# Reshaping a nanobody against a mechanosensitive channel protein

The target is a mechanosensitive ion channel domain-containing protein from *Thiobacillus* sp.

Target sequence: MNRRLDIEVGVAYGSDPAQVVALLKRVIAATPDVAQHPEPTVLFLRLGASSLDFSVRACTHDFSNWANVRSDLMTRIYAALNEAGIEIPFPQQDLHLRSVSEQAAAMLATPRPTADES

Starting nanobody, numbered sequentially rather than by an antibody scheme: EVQLVESGGGVVQPGGSLRLSCAASGSIFSIDFMAWYRQAPGKQRELVALITDDGDIISADSVKGRFTISRVNAKDTVYLQMNSLRPEDTALYYCYMLVLLSDRLEDYWGQGTLVTVSS

Computed backbone of the complex, before any changes:
């Protein structure tokens, strides 16, 4: 039995949406305990007040450790966005969770100090 | 399986107009967002305009007020109406779609249609 994960990620206006989609898909594929089936989904949710809002929707094999898997995925997403130089203007907002536990509000958004890779 | 086919590019004088279209073919459940990108010679690809399945739109500052993106979901088609064209709009224009297939989500790019603005 898989548990559903729904992570909302905001990036700055001016970011390249196709780049964001590709990056999110790579991070999901590399994250342990994210189920391959049903296949994870990346959606462009909305034009937010200060951000382009995306949703990562996936399932986890680890029913009893769902919150840790979600936290790991969120951390990896933010690290990858920072490494790619994609600005995160606001803390991530959680969608309505129907899970049995309340997670911390938003994962820490870390500004990237950036060194251009070459 | 899924292919995006752009059309509508061409040569036009400054101040002129063009309408680009891009249709997706194949077995498609739905399309999340559709977008137009462009790449001028020697420049990086940039987003021109994007439209979500709910109809929300974002456009690059350089084209606001001149370009209008729209979509027709029943035809899996996105359009870019380009008015008041300038020489700096000369570029290869690509459509992009984030497509939900029956069992997965995949992104697709068209091959591009050339727009040349010159007198």
């Amino acid at each position: 039995m898989n548990r559903r994960l729904d992570i909302e990620v905001g990036v700055a206006y001016g970011s390249d949406p196709a780049q964001v989609v590709a990056l999110l898909k790579r991070v999901i594929a590399a994250t342990p305990d994210v189920a391959q089936h049903p296949e994870p989904t990346v959606l462009f949710l909305r034009l937010g007040a200060s951000s382009l809002d995306f949703s990562v929707r996936a399932c986890t094999h680890d029913f009893s450790n769902w919150a840790n898997v979600r936290s790991d995925l969120m951390t990896r997403i933010y690290a990858a966005l920072n490494e790619a130089g994609i600005e995160i203007p606001f803390p991530q907002q959680d969608l309505h969770l129907r899970s049995v536990s309340e997670q911390a509000a938003a994962m820490l958004a870390t500004p990237r100090p950036t060194a251009d890779e070459s | 399986e899924v292919q995006l086919v752009e059309s509508g590019g061409g040569v036009v004088q400054p101040g002129g107009s063009l309408r680009l279209s891009c249709a997706a073919s194949g077995s498609i459940f739905s399309i999340d967002f559709m977008a137009w990108y462009r790449q001028a010679p020697g420049k990086q690809r940039e987003l021109v305009a994007l439209i979500t399945d709910d109809g929300d739109i974002i456009s690059a500052d350089s084209v606001k007020g001149r370009f209008t993106i729209s979509r027709v979901n029943a035809k899996d088609t996105v359009y870019l109406q380009m008015n008041s064209l300038r020489p700096e709009d000369t570029a290869l224009y690509y459509c992009y779609m984030l497509v939900l297939l029956s069992d997965r989500l995949e992104d697709y790019w068209g091959q591009g249609t050339l727009v040349t603005v010159s007198s």

All structures and binding changes here were computed, and none was measured at the bench.

## 1. L50R

The binder's L50, in CDR2, packed against target P17 and F44. With arginine there, predicted binding was reduced, and the mutant could not be placed reliably. A charged side chain probably suits this nonpolar patch poorly.

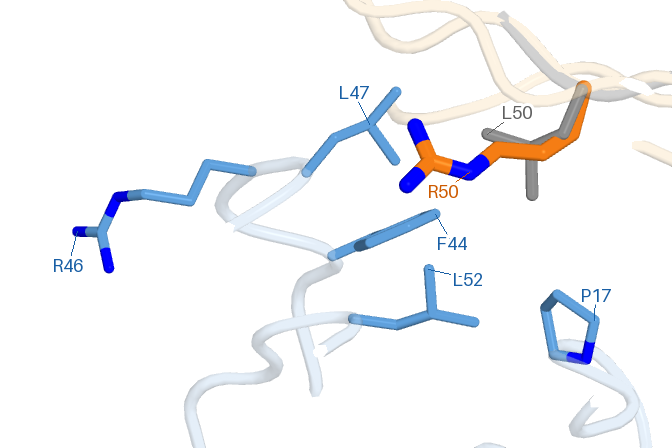
L50R overlaid on the parent's pose near target P17 and F44, with the old side chain gray, the new one orange and target residues blue. The close-ups each come from a single predicted structure, whose polar contacts are dashed; only those that persist from model to model count as bonds in the text.

## 2. D32M and F33G

In CDR1, D32 hydrogen-bonded to the backbone of target F44, while F33 rested on P17 and F44. The mutant came out behind in the prediction, with no settled binding mode. Losing either the polar group or the ring could be responsible.

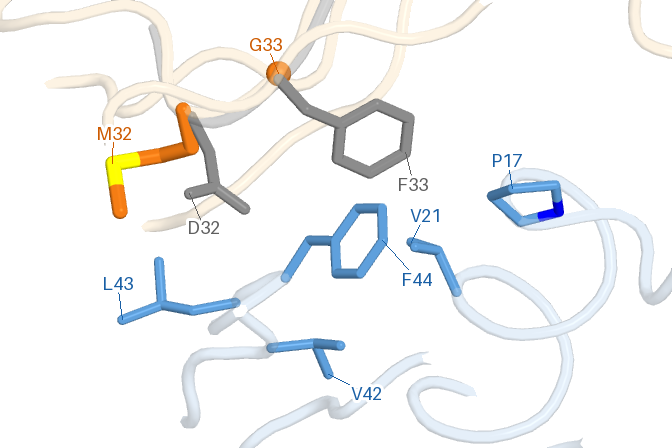
D32M and F33G on the parent's pose, beside target P17 and F44.

## 3. E106F and D107A

Both CDR3 acids formed salt bridges with K25 on the target's helix, although E106 also lay near the target's negative E39. Replacing them was predicted to be damaging. The docking became uncertain, plausibly because K25 had lost both partners.

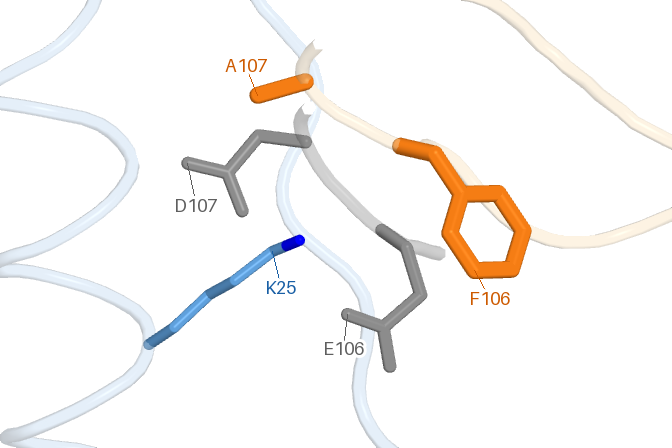
E106F and D107A with target K25.

## 4. F33D and D54N

F33 covered target P17 and F44, whereas D54 in CDR2 had no lasting contact. The modelled interface deteriorated and no clear arrangement emerged. Putting a charge against nonpolar residues is the likelier cause, though F33D was not tested alone.

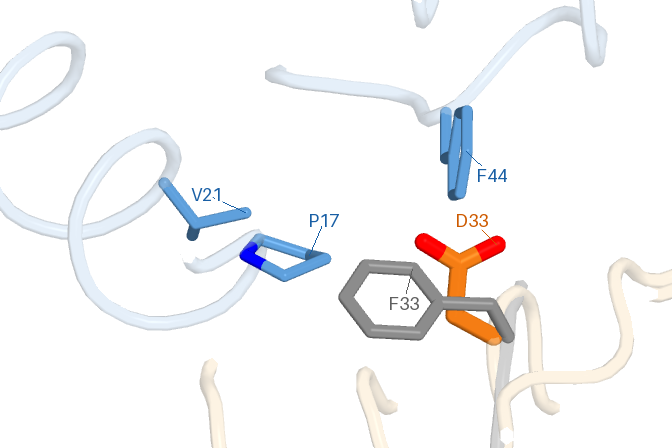
F33D on the parent's pose, near target P17, V21 and F44.

## 5. R104S and L105F

These CDR3 neighbours leaned on the target, R104 on E39 and L105 on the strand residue T41. The pair of replacements was expected to reduce affinity. Without a trustworthy complex, the loss of a positive charge near E39 could not be separated from the added bulk near T41.

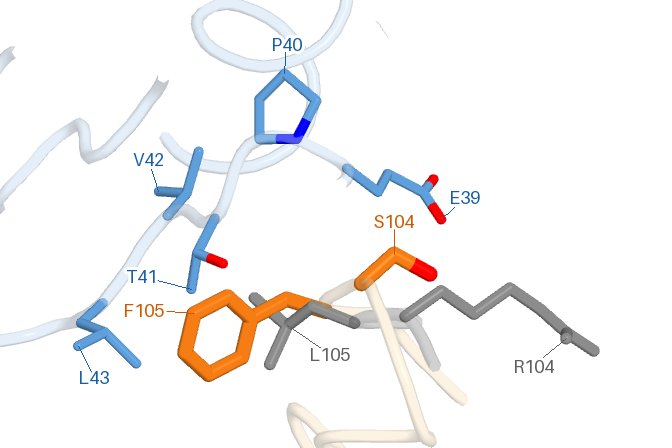
R104S and L105F on the parent's pose, along target E39 to L43.

## 6. Y96V

Y96, at the base of CDR3, packed on A18 in the target's helix. Valine reduced predicted binding and left the nanobody's position unresolved. It may be too short to reach such a small target side chain.

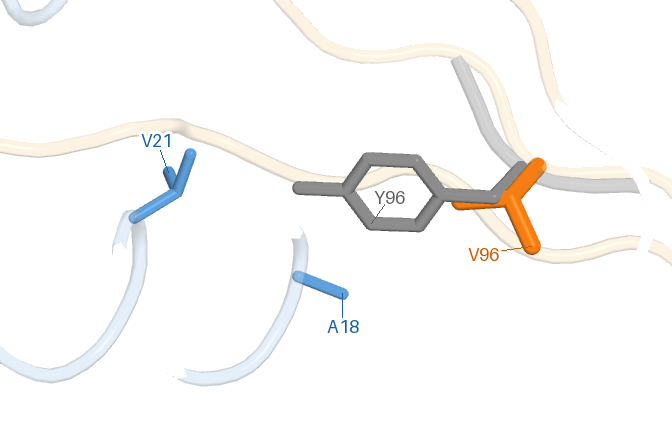
Y96V on the parent's pose, near target A18 and V21.

## 7. Y96D and D103N

This mutant changed the tyrosine over target A18 along with D103, a CDR3 residue that only grazed target E39. It fell behind the parent in the prediction and had no dependable placement. As with valine, losing the ring may have uncovered A18, though D103N could have contributed.

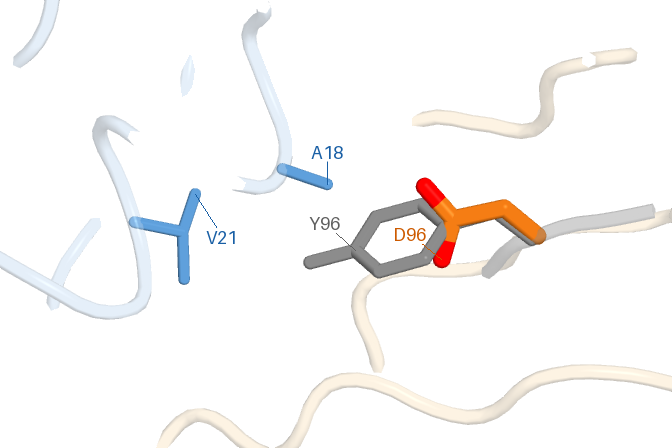
Y96D on the parent's pose, near target A18 and V21.

## 8. L98V and L105M

In CDR3, L98 touched target V21 and L105 touched target T41. The modelled interface deteriorated, and the docking was ambiguous. Both replacements kept nonpolar character, and the contacts do not explain the result.

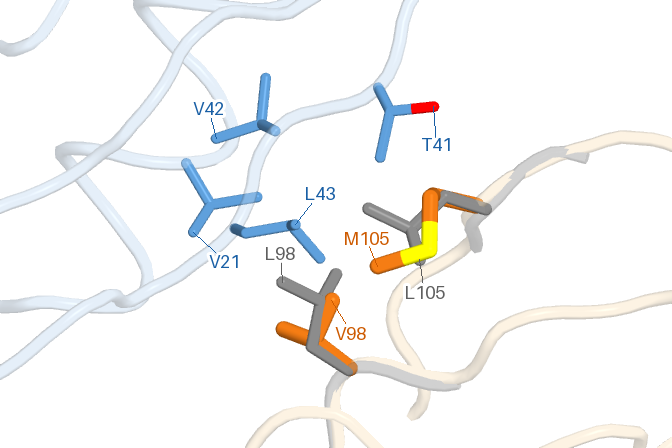
L98V and L105M on the parent's pose, near target V21 and T41 to L43.

## 9. D32F

Here the aspartate bonded to the target's F44 backbone was changed on its own. Phenylalanine was predicted to be damaging, and no convincing complex formed. Its ring cannot make that hydrogen bond, which may explain the loss.

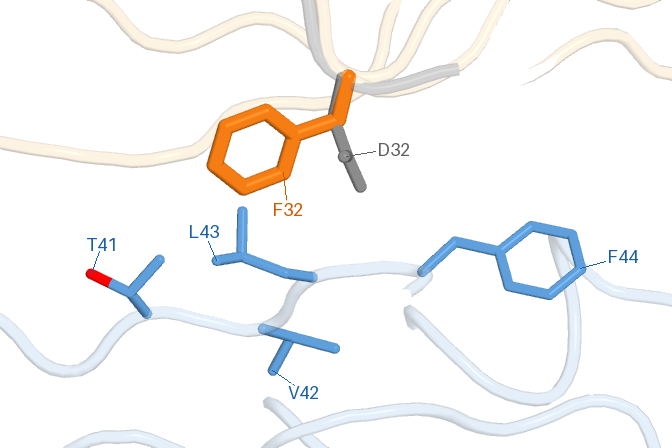
D32F on the parent's pose, beside target T41 to F44.

## 10. L50I and E106L

L50 lay on target P17 and F44, and E106 paired with target K25. Predicted binding was reduced, with the nanobody's orientation left in doubt. Leucine cannot form the salt bridge, and isoleucine's branching may also have fitted less well.

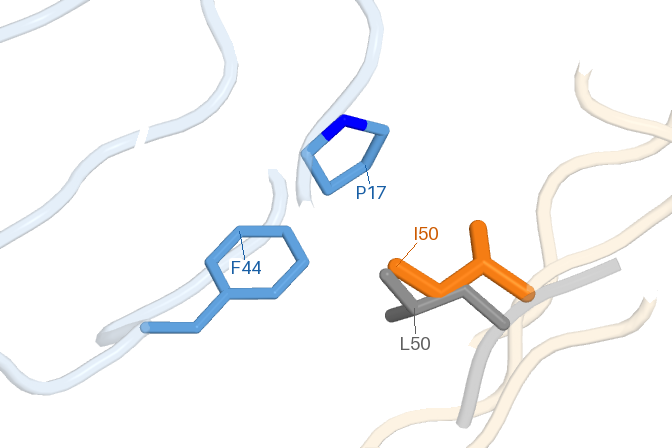
L50I with target P17 and F44.

## 11. L50F and E106D

The same positions changed again: the leucine on target P17 and F44, and the glutamate between target K25 and E39. This mutant came out ahead in the prediction and became the parent.

F50 kept the old contacts and also reached target L47 and L52. D106 retained the K25 salt bridge without the close approach to E39. Elsewhere, the binder's D107 gained packing on target V21, while framework R45 lost its salt bridge to target D16. Broader nonpolar coverage and less repulsion are both plausible reasons, and neither was isolated.

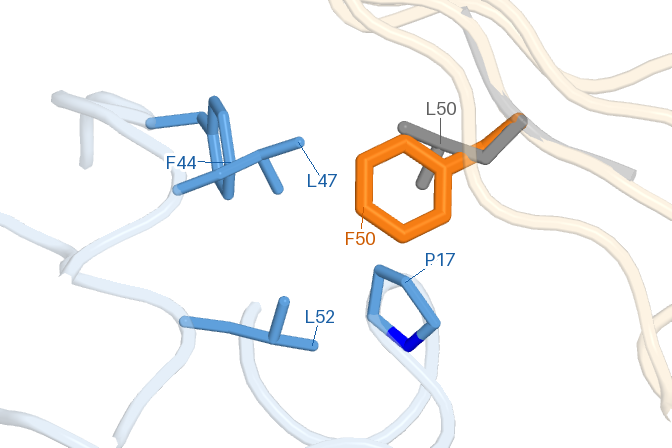
L50F with target P17, F44, L47 and L52, the old binder overlaid on the new pose.

## 12. Y96K and R104N

In the new parent, Y96 still sat on target A18, and R104 only brushed target E39. The modelled interface deteriorated sharply, leaving no credible binding mode. The loss fits a need for tyrosine's ring at 96, although R104N may share the blame.

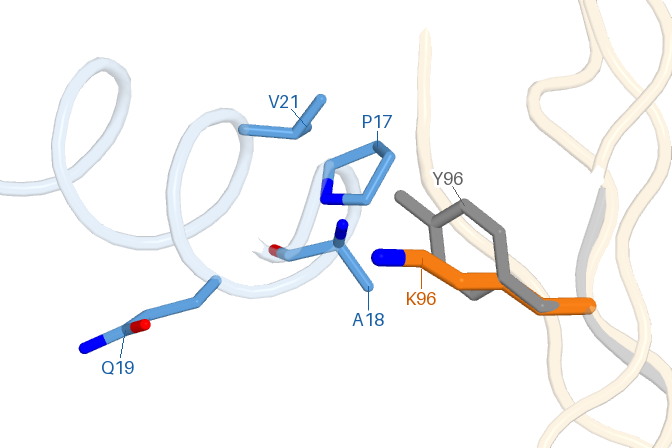
Y96K on the parent's pose, near target P17, A18, Q19 and V21.

## 13. D32L and L98F

D32 now packed on target F44 as well as bonding to its backbone, and L98 lay against target V21 and L43. These replacements were expected to reduce affinity greatly, and the complex was poorly defined. Leucine gives up the hydrogen bond, while phenylalanine may crowd the space between helix and strand.

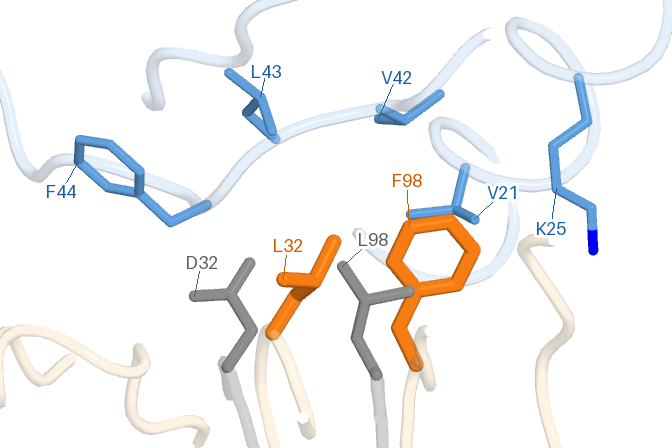
D32L and L98F among target V21, K25 and V42 to F44.

## 14. L105T

The binder's L105 packed on T41 and L43 of the target's strand. With threonine, predicted binding improved substantially, and the replacement was carried forward.

T105 stayed on T41 and hydrogen-bonded to the backbone of target V42. The salt bridge from binder R45 to target D16 also returned. A small side chain with a hydroxyl probably suits a strand with accessible backbone groups better than a larger, purely nonpolar one.

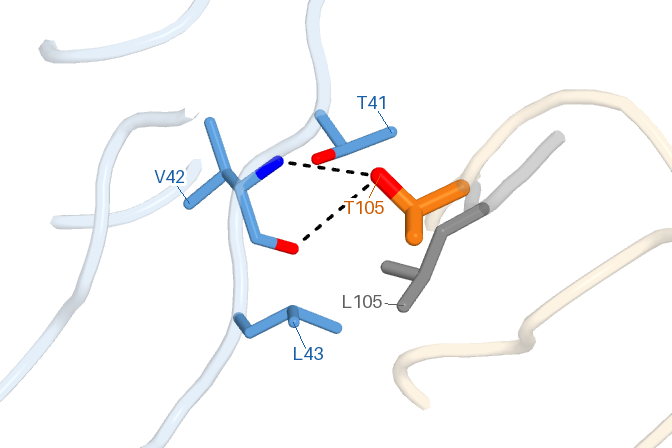
L105T beside target T41, V42 and L43.

## 15. D32N

D32, still packed on target F44 and bonded to its backbone, became its neutral counterpart. This was predicted to be highly damaging, and the nanobody found no consistent position. Asparagine can also hydrogen-bond, so the contacts offer no explanation.

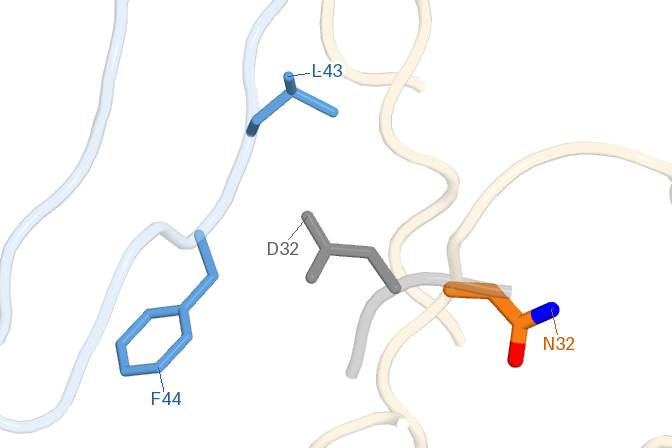
D32N on the parent's pose, beside target L43 and F44.

## 16. L101E

L101 in CDR3 made no persistent contact with the target. Predicted binding was essentially unchanged, and the parent was kept. E101 stayed clear of the target too, which probably explains the tolerance. The salt bridge between binder R45 and target D16 disappeared at no evident cost.

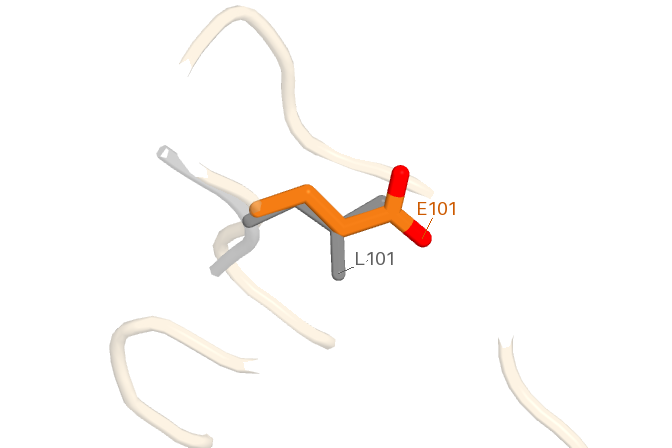
L101E, with no target residue near enough to be drawn.

## 17. D32N and L98V

This mutant changed both the aspartate on target F44 and the leucine against target V21 and L43. The combination was predicted to be advantageous and became the parent.

N32 kept the backbone bond and packed on target L43 and F44, while V98 only skimmed V21, V42 and L43. The binder's T52 lost contact with target L47, and T105 lost its bond to V42, so that bond was apparently dispensable here.

D32N alone had done badly on this same parent, so its effect depended on position 98. L98V had also come out behind when paired with L105M. Perhaps the smaller valine let the strand settle against N32.

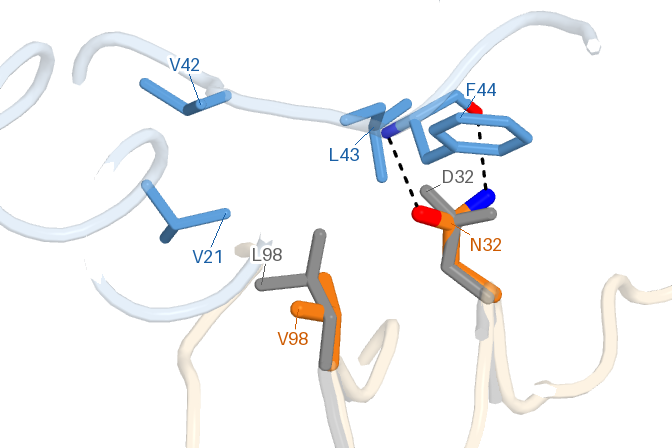
D32N and L98V with target V21, V42, L43 and F44.

## 18. V98M and R104Y

V98 made light contact with target V21, V42 and L43, and R104 packed on target E39. Predicted binding dropped steeply, with no reliable docking. Methionine may have overfilled the space, or the positive charge near E39 may have been missed.

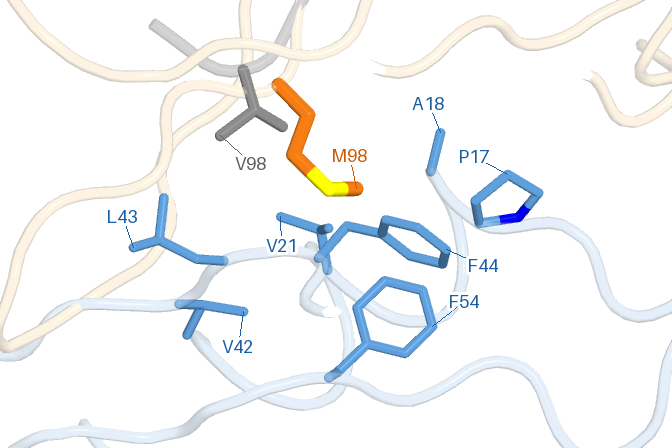
V98M on the parent's pose, near target V21 and V42 to F44.

## What the predictions favor

The best design was mutant 17, carrying D32N, L50F, L98V, L105T and E106D. Its interface was modelled with confidence, and its predicted binding was far better than the starting nanobody's.

Final sequence: EVQLVESGGGVVQPGGSLRLSCAASGSIFSINFMAWYRQAPGKQRELVAFITDDGDIISADSVKGRFTISRVNAKDTVYLQMNSLRPEDTALYYCYMVVLLSDRTDDYWGQGTLVTVSS

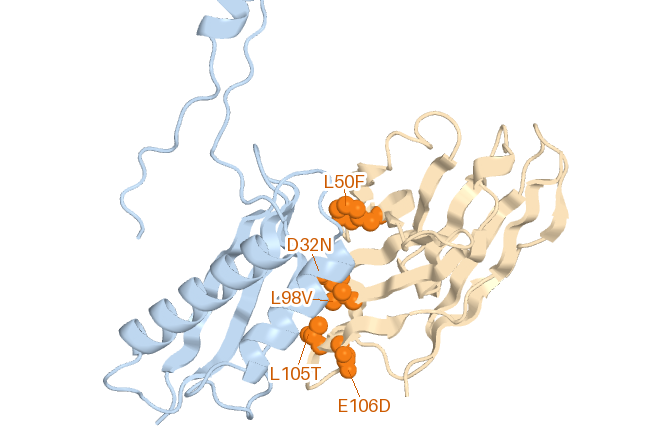
The final complex, with the target pale blue, the binder pale orange and the changed side chains as orange spheres.

The predictions favor nonpolar cover for target P17, F44 and L47, supplied mainly by the binder's F33, F50 and I58. Binder Y96 and W109 cover target A18, and Y37 hydrogen-bonds to target D16. Charges at binder positions 33, 50 and 96 appeared only in mutants that fell behind, as did any loss of Y96.

Along target T41 to F44, compact polar side chains are favored: threonine at binder position 105, and a hydrogen-bonding residue at 32. Asparagine worked there only alongside V98, so those positions are best chosen together. Large nonpolar replacements at 32, 98 and 105 look worth avoiding, though most were tested in pairs.

Target K25 is best met by acids at binder positions 106 and 107, with the shorter aspartate at 106 keeping clear of target E39. Binder R104 beside E39 seems worth retaining, though it was never changed alone, while position 101 tolerated a charge.